User: The target is a DUF488 domain-containing protein from Leptospira: MKVYTSYFANVRKLPEHIVPISIARYARYWKGQKYFPLAPDADTLKMPLEEYTDRFLTKLSKLSVETVILELGILSEGKDFALLCYEKPGDFCHRRLVAEWIEEKTGIKIEEYKAEKQEETKQPNLL
The starting design is a 64-residue minibinder: MLENLSAEDLADIVKDFGVKFRDANGKEYDGKVMEAIFKSGDKEAVKIARAAFIKWVMEDDENQ

The predicted pose of the binder on its target:
């Protein structure tokens, strides 16, 4: 089971074996899987970026990463999955904070999904 | 944040997910109309359509 991050405007490019799961607080148009424990709270969304980050990381610190992974695995039916929010890669999004939190706690590498790449992404020694 | 999305990303979302809604004045928006607006280069029209879409998305408390 591989875990990715992605964004709503990239969903149509995901292969079928990667289940998209929304972690956005608000995505009224989204009818697929949703996982709100990893979404910012409504009041957090109103905060400046520094306070937003502190509040969201505090929320993560109260979660069991094992429970989170189990529940996400149920939503994906044991398939690979991608955690979705709005921003393009390179812009701030809480999905990056989630990815770093899971990686720190479990050692599972979580990458932003790159549709159809010819680059040599399997070369970890690039400087 | 949703309000920081580019017009290109908004165009992809409204098209890809078949977005359709009505604003508080009863004006109907659909994915094709909104896609055309977001790609038009008309900054005022984009601003209006973006605000209507964001308001609609954030009014749905039942997805929480």
């Amino acid at each position: 089971m591989k875990v990715y991050t992605s964004y709503f405007a990239n969903v149509r490019k995901l292969p079928e074996h990667i289940v998209p799961i929304s972690i956005a607080r608000y995505a009224r148009y989204w009818k697929g899987q949703k996982y709100f424990p990893l979404a910012p709270d409504a009041d957090t969304l109103k905060m400046p970026l520094e306070e937003y980050t502190d509040r969201f990381l505090t929320k993560l610190s109260k979660l069991s990463v094992e429970t989170v992974i189990l529940e996400l695995g149920i939503l994906s039916e044991g398939k690979d999955f991608a955690l979705l929010c709005y921003e393009k890669p390179g812009d701030f999004c809480h999905r990056r904070l989630v990815a770093e939190w899971i990686e720190e706690k479990t050692g599972i590498k979580i990458e932003e999904y790159k549709a159809e790449k010819q680059e040599e992404t399997k070369q970890p020694n690039l400087l | 944040m949703l309000e920081n999305l580019s017009a290109e990303d908004l165009a992809d979302i409204v098209k890809d997910f078949g977005v359709k809604f009505r604003d508080a004045n009863g004006k109907e928006y659909d994915g094709k109309v909104m896609e055309a607006i977001f790609k038009s280069g008309d900054k005022e029209a984009v601003k209006i359509a973006r605000a209507a879409f964001i308001k609609w998305v954030m009014e749905d408390d039942e997805n929480q």
How does it sit on the target?

Expert: Every structure here, and every gain, loss or tie in binding, is computed rather than measured. The binder's first helix lays Ile13 and Phe17 against a largely aromatic target patch that includes Phe8 and Tyr29, while its Asp16 forms a salt bridge with target Arg12. Its third helix brings Phe53, Trp56, Val57 and Met58 to the target loop carrying Tyr26, Arg28 and Tyr29. The binder's N-terminal stretch runs past target Tyr86, Glu87 and Lys88.

User: Would changing the binder's Phe17 to Ile be a step backward?

Expert: Yes, predicted binding worsens greatly. Phe17, in the first helix, nestles among target Phe8, Val11, Tyr29 and Trp30, and the mutant has no reliable docked arrangement. A shorter, branched side chain probably cannot fill the space of a flat ring.

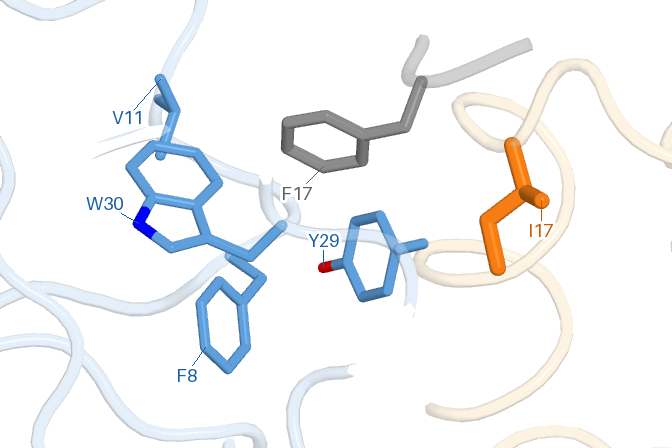
Phe17 to Ile beside target Phe8, Val11, Tyr29 and Trp30, with the old side chain gray, the new one orange and target residues blue. Throughout, dashed lines are the polar contacts of just the one model drawn; the description keeps to bonds found in a majority of the models.

User: Does Val57 to Phe bring stronger binding than the incumbent, the best design so far?

Expert: No, modelled binding weakens sharply. Val57, in the third helix, rests against target Tyr26. With Phe, the binder cannot be placed with confidence, so crowding by the larger ring is only a guess.

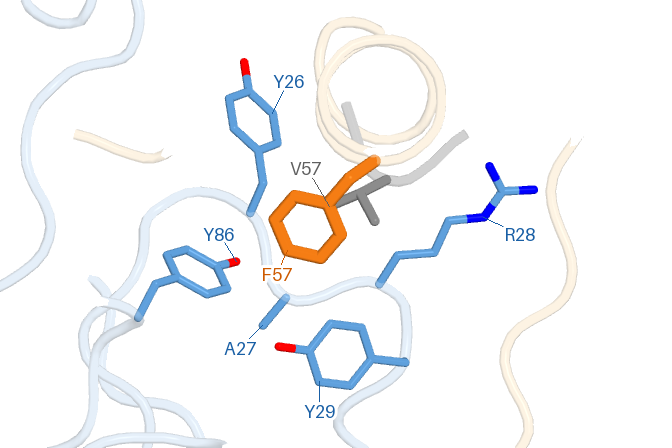
Val57 to Phe beside target Tyr26, Ala27, Arg28, Tyr29 and Tyr86.

User: Explain whether the Ser6 to Asp mutant gains or loses affinity.

Expert: It gains predicted affinity and becomes the incumbent. Ser6, in the N-terminal loop, has no lasting contact, whereas Asp just grazes target Lys88. Binder Asp9 also picks up target Ala9. A negative charge near the lysine plausibly helps even without close pairing.

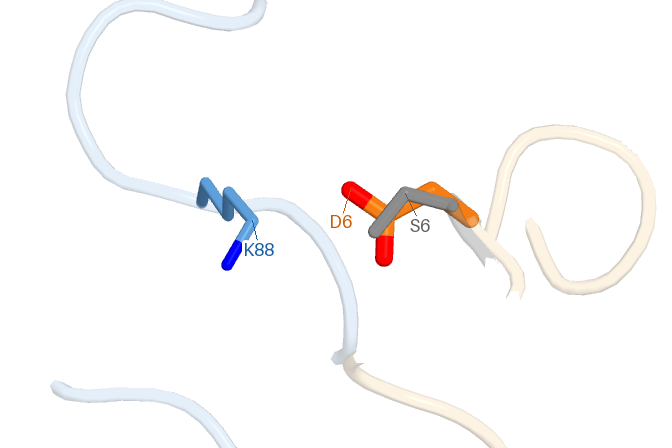
Ser6 to Asp beside target Lys88.

User: Would Asp9 to Met set the binder back?

Expert: No, the prediction is more like standing still, so Asp9 stays. This first-helix residue touches target Ala9 and forms a salt bridge with Lys88, while Met lies against target Tyr7 and Lys88 without a charge. Binder Asp6 now bridges to that lysine, which may offset the loss.

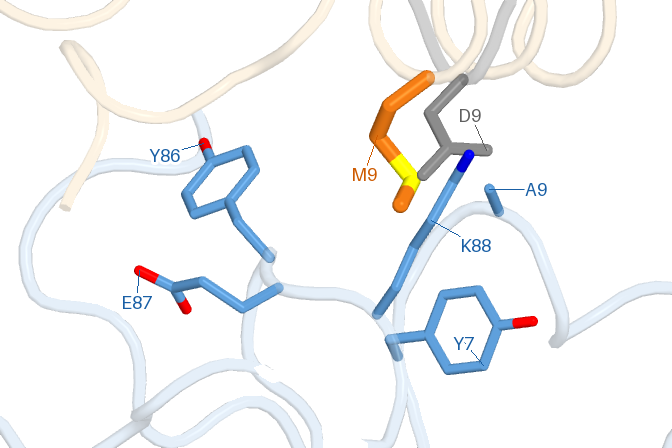
Asp9 to Met beside target Tyr7, Ala9, Tyr86, Glu87 and Lys88.

User: Does Asp16 to Val strengthen binding over the incumbent?

Expert: No, computed binding weakens. Val touches target Val11, Arg12 and Trp30 but cannot keep the aspartate's salt bridge to Arg12. The binder also shifts, drawing its Ile13 and Phe53 off target Tyr29. The added hydrophobic contact apparently does not repay those losses.

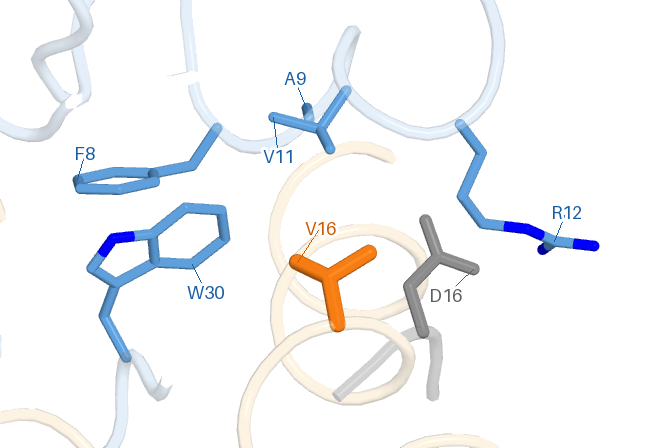
Asp16 to Val beside target Phe8, Ala9, Val11, Arg12 and Trp30.

User: Does a mutant with both Ile13 to Ser and Asp16 to Glu gain or lose affinity?

Expert: It loses predicted affinity. Ile13 fits among target Phe8, Ala9, Tyr29 and Tyr86, while the small, polar Ser only brushes Phe8, Ala9 and Tyr29. Glu16 still touches target Arg12, but without a salt bridge despite keeping the charge. Binder Asp9 also leaves target Lys88. Either edit could be responsible.

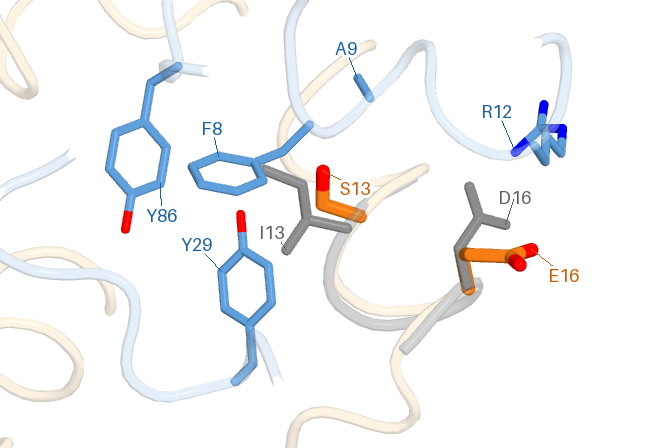
Ile13 to Ser and Asp16 to Glu beside target Phe8, Ala9, Arg12, Tyr29 and Tyr86.

User: Would Leu2 to Asn together with Ile13 to Ala be a step backward?

Expert: Yes, a large one in the predictions, with no dependable binding arrangement. Leu2, in the N-terminal loop, normally leans on target Tyr86, as Ile13 does. Making one polar and the other small probably strips hydrophobic cover from that ring and its surroundings, though the edits cannot be judged separately.

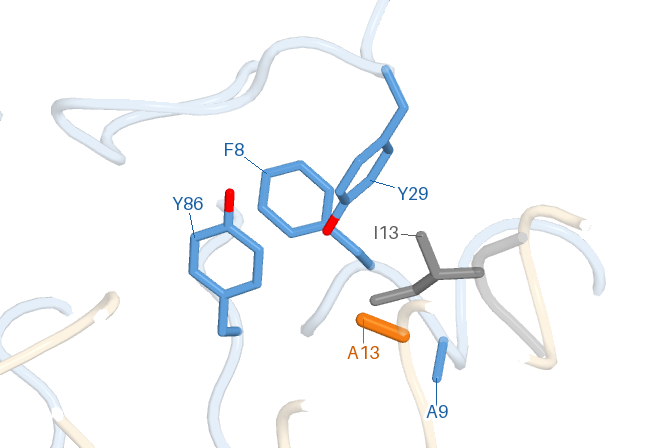
Ile13 to Ala beside target Phe8, Ala9, Tyr29 and Tyr86.

User: Does Asp61 to Ala give stronger binding?

Expert: No, expected binding roughly matches the incumbent, which keeps Asp61. Neither side chain makes lasting contact with the target from this C-terminal loop position, so the charge seems to matter little.

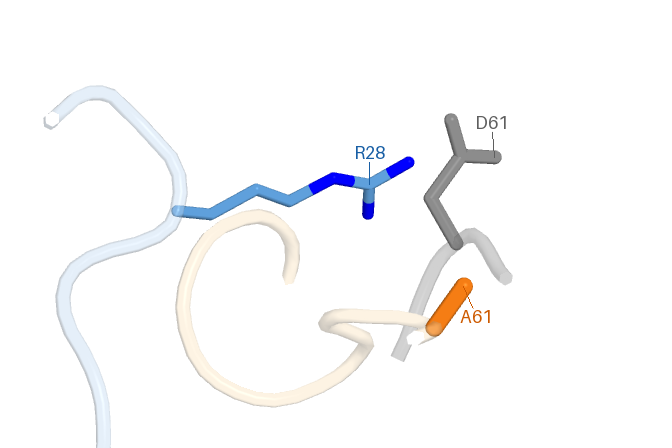
Asp61 to Ala with target Arg28.

User: Explain whether pairing Leu2 to Met with Met58 to Leu gains or loses affinity.

Expert: The mutant gains modelled affinity, and both edits carry forward. Position 2 still meets target Tyr86, and position 58, in the third helix, still meets target Tyr26. Binder Asp6 gains a salt bridge to target Lys88. The new hydrophobic shapes may fit the rings better, but neither edit can take the credit alone.

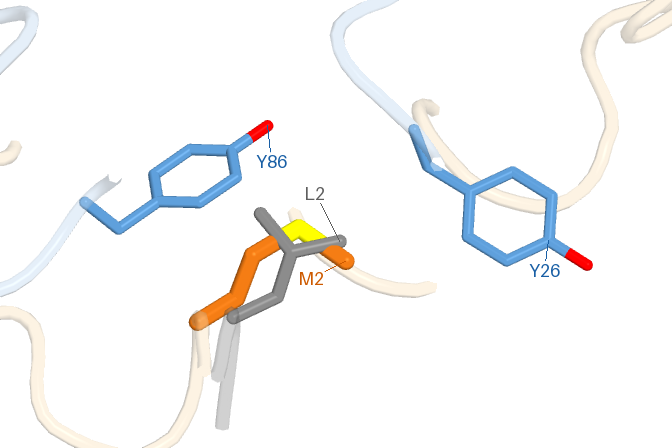
Leu2 to Met, with target Tyr26 and Tyr86 drawn.

User: Would Asp12 to Ile be a step backward?

Expert: No, a predicted step forward, giving a new incumbent. From the first helix, Asp12 hardly reaches target Ala9, whereas Ile settles against it. A hydrocarbon side chain likely suits the alanine's methyl group better than a carboxylate does. Binder Glu8 also gains a salt bridge to target Lys88.

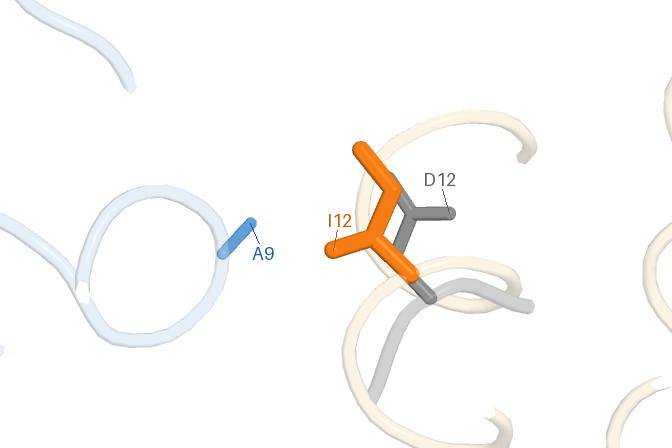
Asp12 to Ile beside target Ala9.

User: Does Phe17 to Met bind more strongly than the incumbent?

Expert: No, computed binding is far weaker. Met keeps target Tyr29 and Trp30 but lets go of Phe8 and Val11. Binder Glu8 also loses its bridge to target Lys88, and binder Val57 loses a contact with target Arg28. Taken with the Ile mutant, this suggests that the site needs the ring's breadth as well as its hydrophobicity.

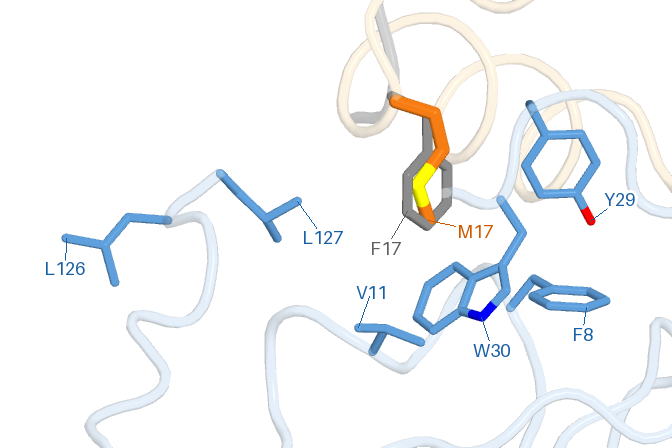
Phe17 to Met beside target Phe8, Val11, Tyr29, Trp30, Leu126 and Leu127.

User: Does the Met1 to Gln mutant gain or lose affinity?

Expert: It gains predicted affinity and replaces the incumbent. Met1 lies against target Tyr52, while Gln instead rests on target Leu45 and hydrogen-bonds to its backbone. The binder's backbone hydrogen bond to target Glu87 persists. The amide supplies a polar link that the methionine side chain lacks, which likely explains the gain.

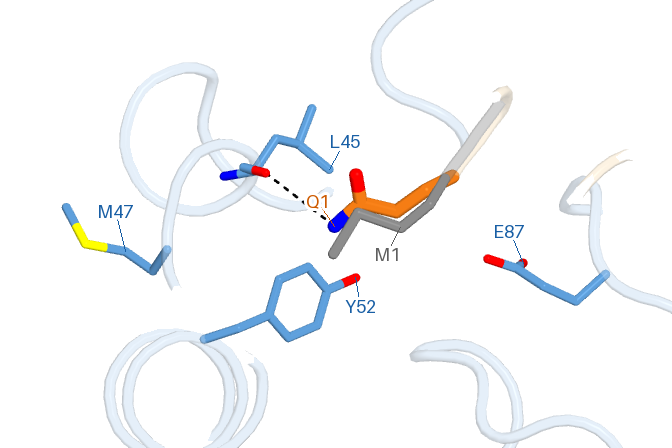
Met1 to Gln beside target Leu45, Met47, Tyr52 and Glu87.

User: Would Phe53 to Ala cost the binder ground?

Expert: Yes, modelled binding worsens greatly. Phe53 reaches from the third helix to target Tyr29, and Ala makes no lasting contact. Removing the ring probably leaves a gap beside that tyrosine and may also loosen the binder's own packing.

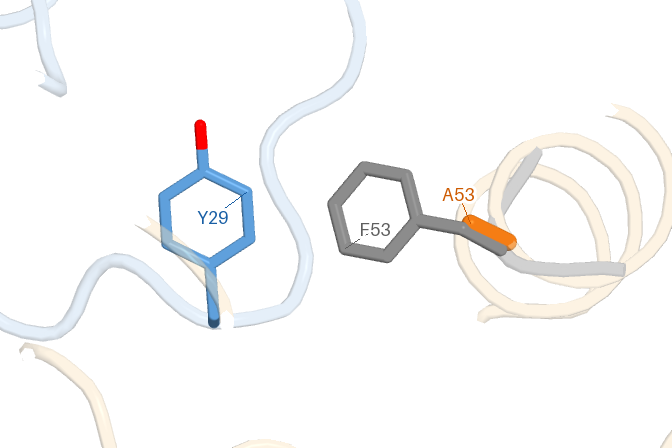
Phe53 to Ala beside target Tyr29.

User: Does Ile13 to Met combined with Asp60 to Phe bring stronger binding?

Expert: No, predicted binding weakens. Met13 keeps target Phe8, Ala9, Tyr29 and Tyr86 as neighbors, and Phe60, in the C-terminal loop, still touches target Arg28. Binder Leu5 slips off target Tyr86. A more flexible side chain at 13 or the loss of negative charge near the arginine could matter, but the contacts do not settle which.

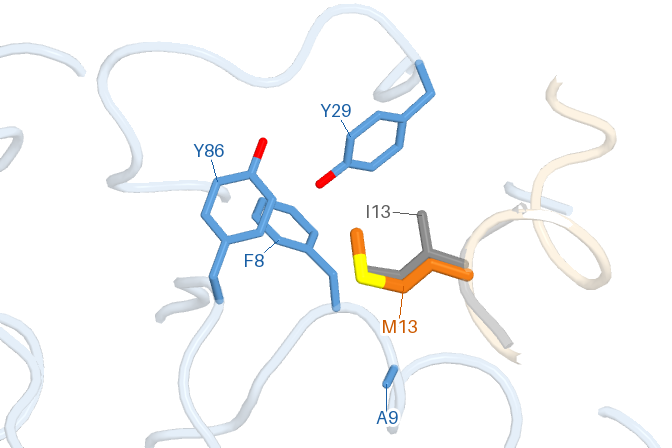
Ile13 to Met beside target Phe8, Ala9, Tyr29 and Tyr86.

User: Explain whether Trp56 to Tyr gains or loses affinity against the incumbent.

Expert: It loses a great deal of predicted affinity. Trp56, in the third helix, spans target Arg28 and Tyr29. Tyr keeps the arginine contact and the backbone hydrogen bond to it, but no longer reaches Tyr29. Binder Val57 trades target Arg28 for Tyr29, and binder Glu8 loses its salt bridge to target Lys88. Tryptophan's larger ring system seems necessary to cover both loop residues.

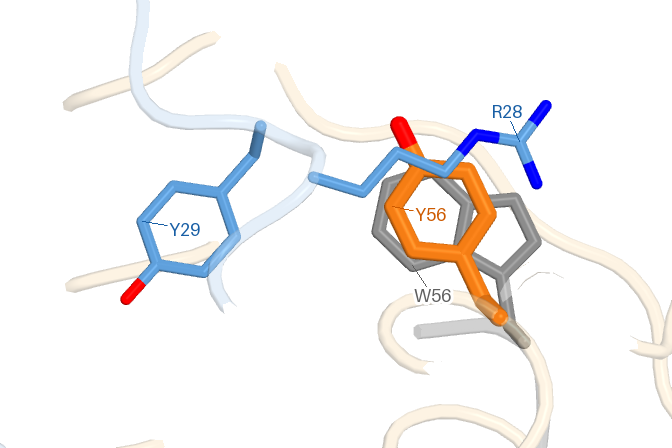
Trp56 to Tyr beside target Arg28 and Tyr29.

User: Would Leu58 to Phe be a step backward?

Expert: Yes, expected binding worsens, and Leu58 stays. Both side chains lie against target Tyr26, so the contacts do not explain the loss. A rigid ring may simply fit less well here.

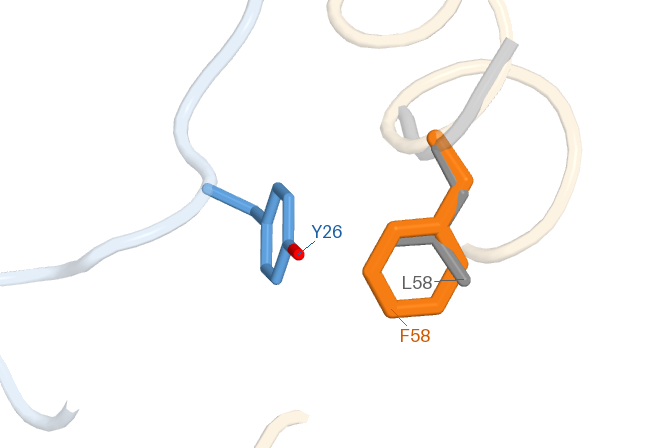
Leu58 to Phe beside target Tyr26.

User: Which design is best overall, and what does this target want from a binder?

Expert: The best carries Met1 to Gln, Leu2 to Met, Ser6 to Asp, Asp12 to Ile and Met58 to Leu. It is predicted to bind far better than the starting design, with a confidently modelled interface.

Its sequence is: QMENLDAEDLAIIVKDFGVKFRDANGKEYDGKVMEAIFKSGDKEAVKIARAAFIKWVLEDDENQ

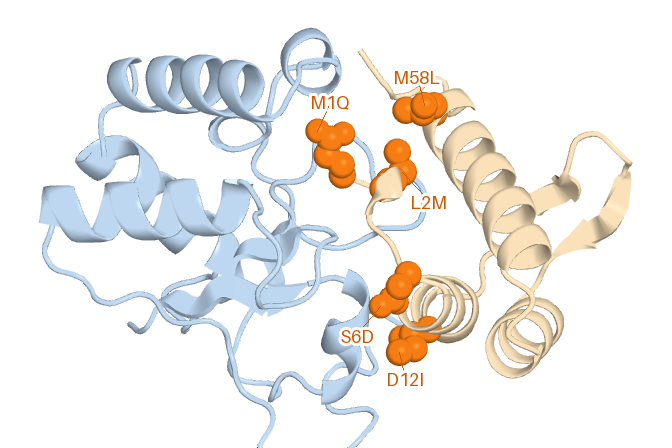
The final complex, with the target pale blue, the binder pale orange and side chains that differ from the start as orange spheres.

The predictions favor an aromatic core gathered around target Tyr29: binder Phe17, which also reaches target Phe8, Val11 and Trp30, together with binder Phe53 and Trp56. Binder Ile13 belongs to the same cluster, though its replacements all come with a second edit. Around that core, they favor aliphatic side chains, with binder Ile12 on target Ala9, Met2 on target Tyr86, and Val57 and Leu58 on target Tyr26.

Among polar contacts, they favor binder Asp16 paired with target Arg12, and Gln1 bonded to the backbone of target Leu45. Acidic binder residues at 6, 8 and 9 surround target Lys88, although position 9 tolerates Met. The edits they disfavor are smaller side chains at binder positions 17, 53 and 56, phenylalanine at 57 or 58, and trading the salt bridge at 16 for hydrophobic contact.